Q: The target is a DUF2487 domain-containing protein from Thermoactinomycetaceae.

Target sequence: MMKLCTVDDQEWQQVAPFVDTLILPVASCLMEQKQVPFQSLHRLERVAERVEQGLQGRVFLLPTIVDYGMAAELFRAVIHNTVQSLQKSGFAHLVVLTDEKHTHLGDDESLDSPVFSMITKVVSCEPTDDMWELEKHVREATESIVQNWQNSY

Starting minibinder: HSREELISIIIKIGDELLRRGDYEAYQEAFEAYLEKDYEKILDILKDTGLTELAERFEEFLNQ

A: All structures and binding effects here are a prediction model's presumably reasonable guesses, not measurements.

Q: Does Y23W/L34R in the binder make its association with the target less stable?

A: Yes, the predicted association becomes far less stable. On binder helix 2, Y23 originally rests against target T142, while L34 grazes target Q14, V15 and Q56. The mutant has no reliable placement, and neither swap can be blamed alone.

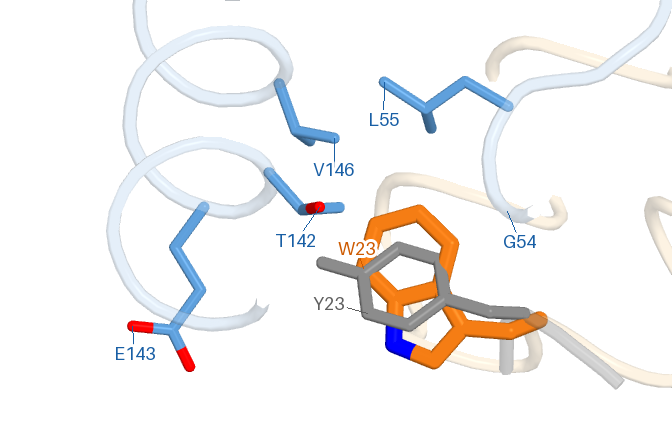
Y23W near target G54, L55, T142, E143 and V146, with the old side chain gray, the new orange and target residues blue. Dashes in these pictures mark polar contacts in a single prediction; the description keeps to bonds found in a majority of the models.

Q: Would you expect I10K to destabilise the complex?

A: Yes, it is likely destabilised severely. Lysine on helix 1 still meets target F18, as isoleucine does, but binder F30 trades that ring for target Q56. A charge may be unwelcome beside this hydrophobic patch.

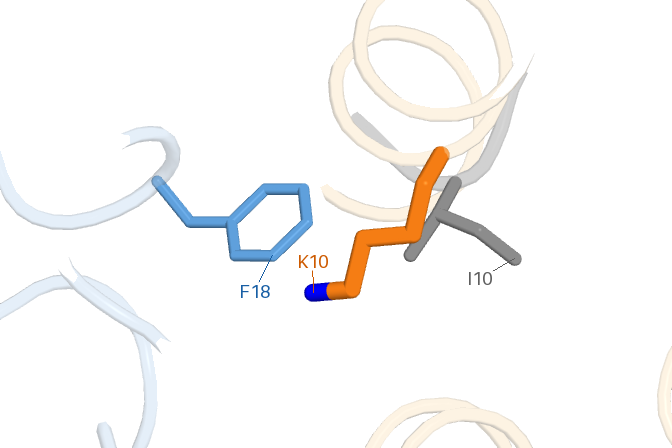
I10K beside target F18.

Q: How does L18I/Y33N look for binding?

A: Poor; predicted binding deteriorates sharply. Binder L18 normally leans on target W149, and binder Y33 on target F18. With one side chain rebranched and the other's ring gone, no convincing complex emerges.

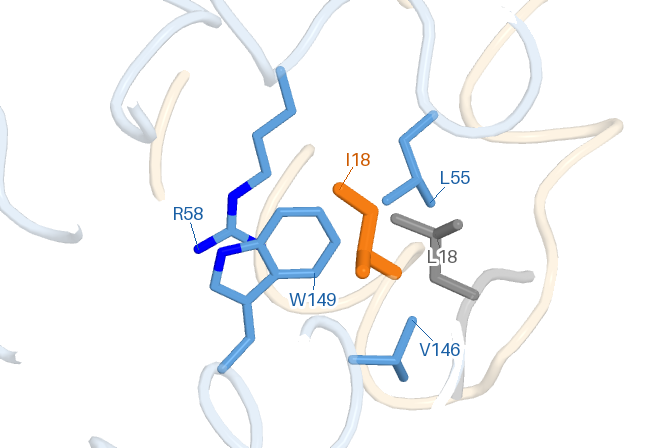
L18I with target L55, R58, V146 and W149.

Q: Does Y23H make the association less stable?

A: Yes, much less stable in the model. Tyrosine's contact with target T142 gives way to an uncertain binding arrangement. Histidine is aromatic too, but smaller and more polar, so a ring alone seems insufficient.

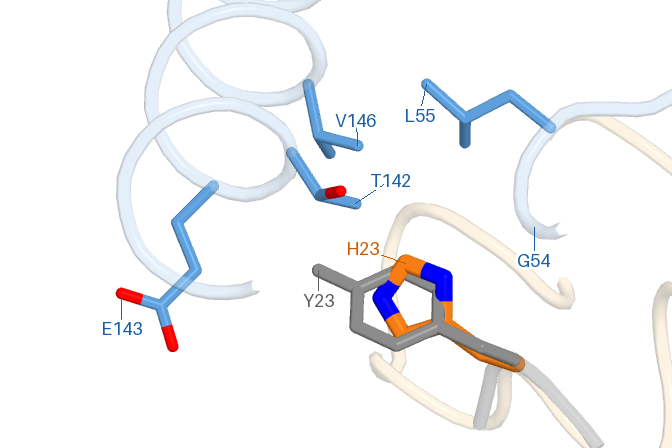
Y23H with target G54, L55, T142, E143 and V146.

Q: Would you expect I11L/L34Y to destabilise the complex?

A: Yes, it is likely destabilised. Binder position 11 keeps its contact with target F18. Where leucine only brushes the target, Y34 lies against its Q14 and V15, hydrogen-bonds to its E11 and makes a backbone hydrogen bond with Q14. These added contacts don't explain the decline.

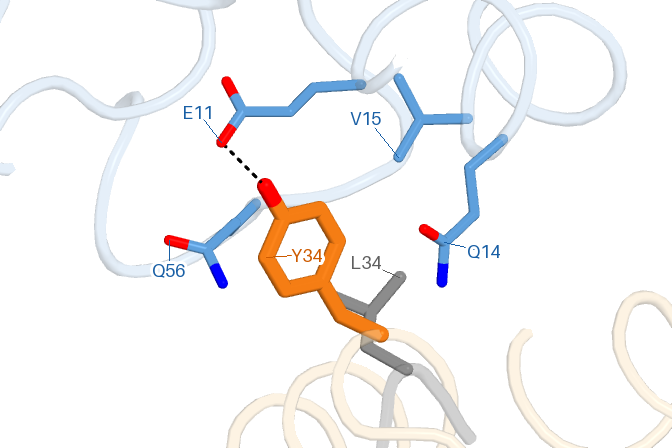
L34Y with target E11, Q14, V15 and Q56.

Q: How does I7V/L34I look for binding?

A: Poor; modelled binding deteriorates. The smaller V7 on helix 1 still reaches target P17 and F18, and I34 gains packing and a backbone hydrogen bond with target Q14. However, binder F30 shifts from target F18 to Q56, which may outweigh that gain.

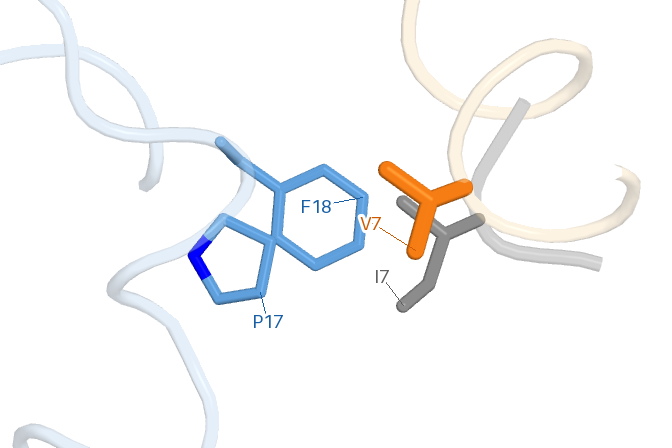
I7V beside target P17 and F18.

Q: Does Q27H make the association less stable?

A: Yes, it is predicted to be less stable. Q27 on binder helix 2 sits against target G54 and hydrogen-bonds to its backbone. Histidine merely skims target Q53 and Q56, perhaps lacking glutamine's flexible reach.

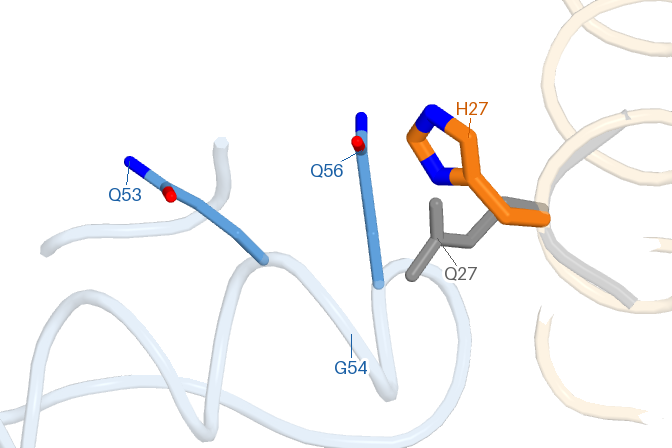
Q27H with target Q53, G54 and Q56.

Q: Would you expect L18I/Q27D to destabilise the complex?

A: Yes, it is likely destabilised greatly. The original residues contact target W149 and G54, respectively, and the mutant finds no dependable fit. Aspartate cannot donate glutamine's hydrogen bond, though either swap could be responsible.

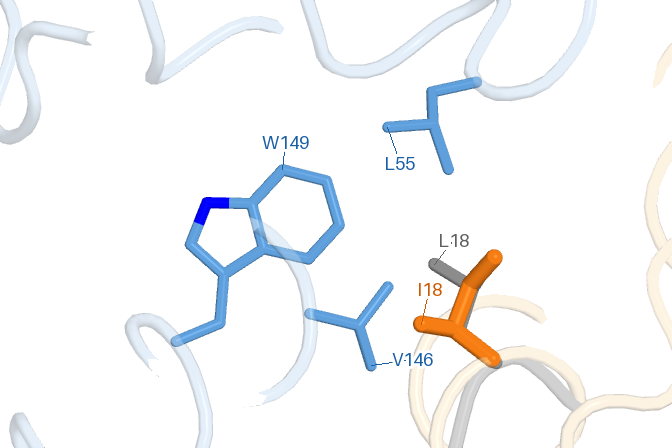
L18I overlaid on the earlier design's pose, with target L55, V146 and W149.

Q: How does I10W/I13V look for binding?

A: Poor; computed binding falls steeply. Binder position 13 has no lasting target contact either way. W10 still touches target F18, but binder F30 again leaves it for target Q56, possibly because the bulky tryptophan disturbs their packing.

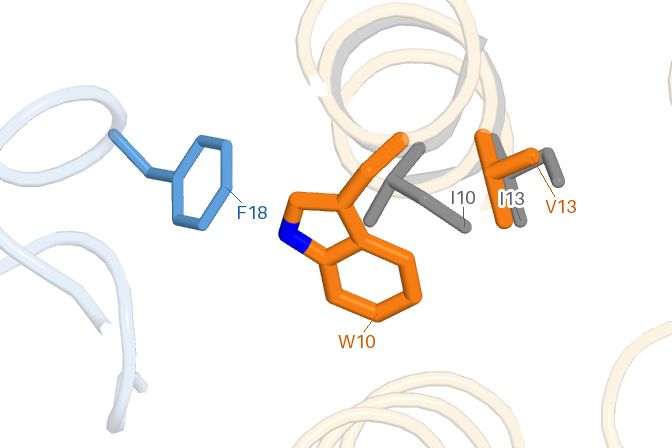
I10W/I13V with target F18.

Q: Does Y33N alone make the association less stable?

A: Yes, predicted stability drops. Asparagine still meets target F18, but binder F30 loses that contact and binder Q27 stops packing against target G54, despite gains elsewhere. The drop is milder than with L18I/Y33N, suggesting that L18I adds harm there.

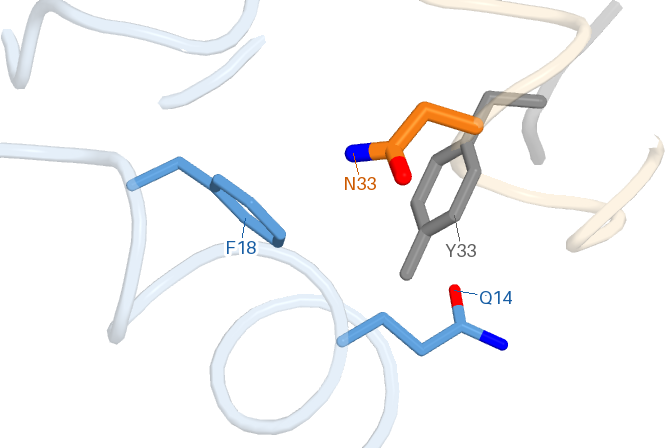
Y33N with target Q14 and F18.

Q: Would you expect I41V/F60W to destabilise the complex?

A: No, stability likely stays about the same. These positions on binder helices 3 and 4 make no persistent target contact before or after. The starting design remains the running best.

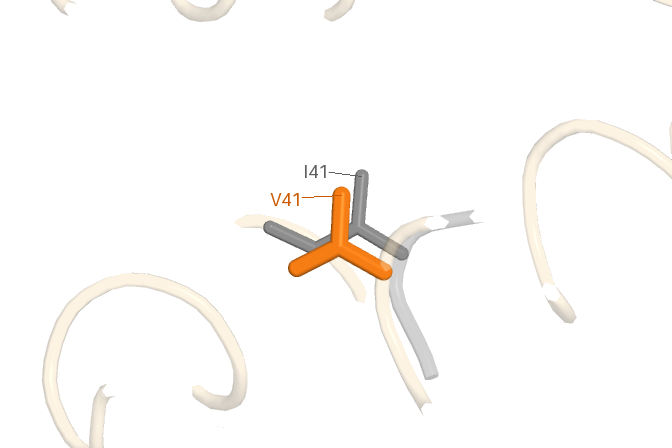
I41V, with no target residue close enough to draw.

Q: How does Y23M/Q27D look for binding?

A: Poor; predicted binding is far weaker. The swaps remove the ring that meets target T142 and the amide that hydrogen-bonds to the backbone of target G54, leaving no trustworthy placement.

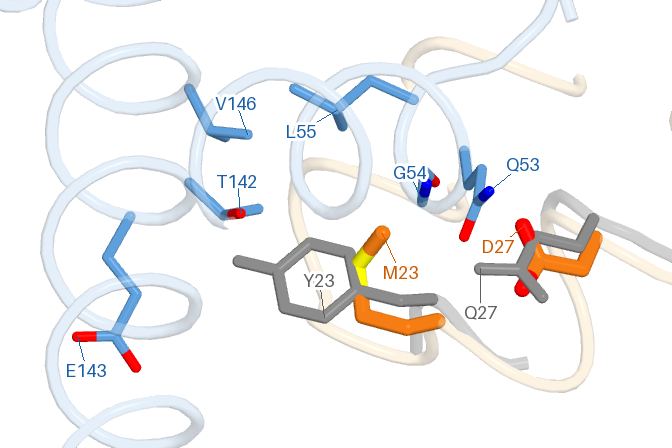
Y23M/Q27D overlaid on the earlier design's pose, with target Q53, G54, L55, T142, E143 and V146.

Q: Does G21R make the association less stable?

A: No, the modelled association becomes more stable. The binder's loop glycine has no regular partner, whereas arginine lies along target V146 and hydrogen-bonds to target Q147 and Q150. Its long stem and polar tip appear to suit that mixed surface. Binder Y23 also gains contact with target L55 and V146. This mutant becomes the running best.

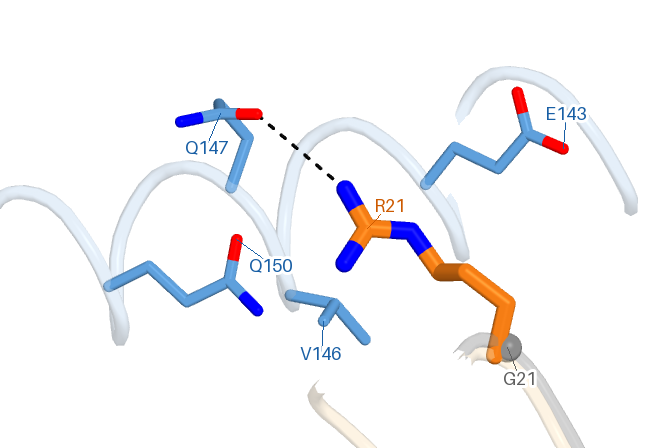
G21R with target E143, V146, Q147 and Q150.

Q: With G21R in place, would you expect Y23H to destabilise the complex?

A: Yes, it is likely destabilised severely. Tyrosine nestles against target L55, T142 and V146, which histidine hardly reaches. Binder Q27's hydrogen bond to the target's backbone also switches from G54 to Q53.

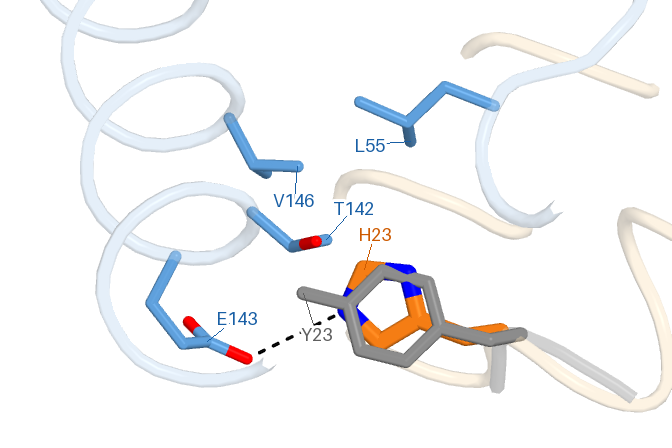
Y23H with target L55, T142, E143 and V146.

Q: How does R19Q/Q27E look for binding?

A: Poor; expected binding deteriorates greatly. The mutant has no settled arrangement. Binder R19 only grazes target Q150, so losing Q27's hydrogen-bond donor for target G54 is a plausible cause, though the swaps aren't separated.

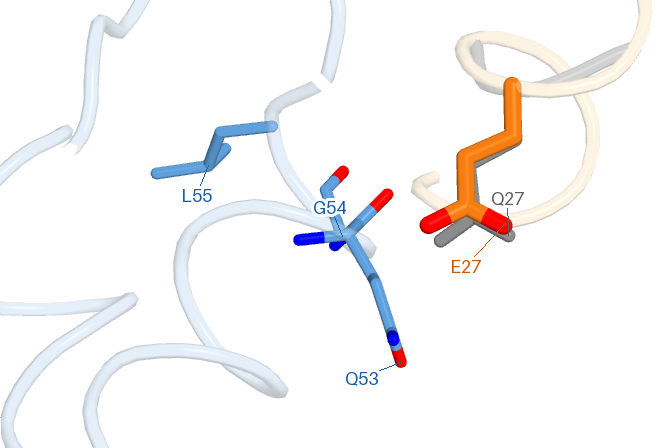
Q27E overlaid on the earlier design's pose, with target Q53, G54 and L55.

Q: Does I10Q/G14N make the association less stable?

A: No, the predicted association becomes more stable. On helix 1, Q10 keeps the contact with target F18, and N14 newly brushes it. Binder Y26 and Q27 gain hydrogen bonds to the backbones of target R58 and Q53, respectively, suggesting a subtle reseating. Neither swap earns the credit alone, and both join the running best.

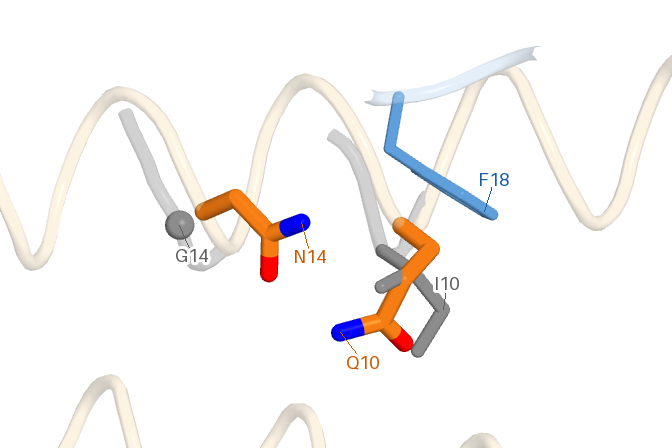
I10Q/G14N beside target F18.

Q: Which design is best overall?

A: I10Q/G14N/G21R, predicted to bind far better than the start, with a confidently modelled interface: HSREELISIQIKINDELLRRRDYEAYQEAFEAYLEKDYEKILDILKDTGLTELAERFEEFLNQ

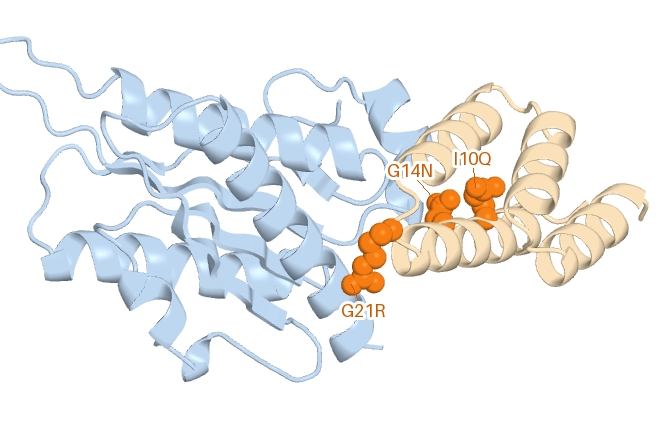
The final complex, with the target pale blue, the binder pale orange and the I10Q/G14N/G21R side chains as orange spheres.

Q: What does this target want from a binder?

A: The predictions favor hydrophobic cover for target F18 from binder I7, I11, F30 and Y33, leucine at 18 against target W149, and tyrosine at 23 against target L55, T142 and V146.

They also favor binder Y26 and Q27 hydrogen-bonding to the target's backbone, binder D15 forming a salt bridge with target R58, and binder R21 reaching target Q147 and Q150 and, in the final design, pairing with target E143. The binder's neutral amides Q10 and N14 are favored together.

They argue against lysine at 10, histidine at 23 or 27, and asparagine at 33. Acids at 27, isoleucine at 18 and tryptophan at 10 are suspect, though seen only in paired swaps. Every mutant that parts binder F30 from target F18 fares worse, and extra contacts alone don't ensure better predicted binding.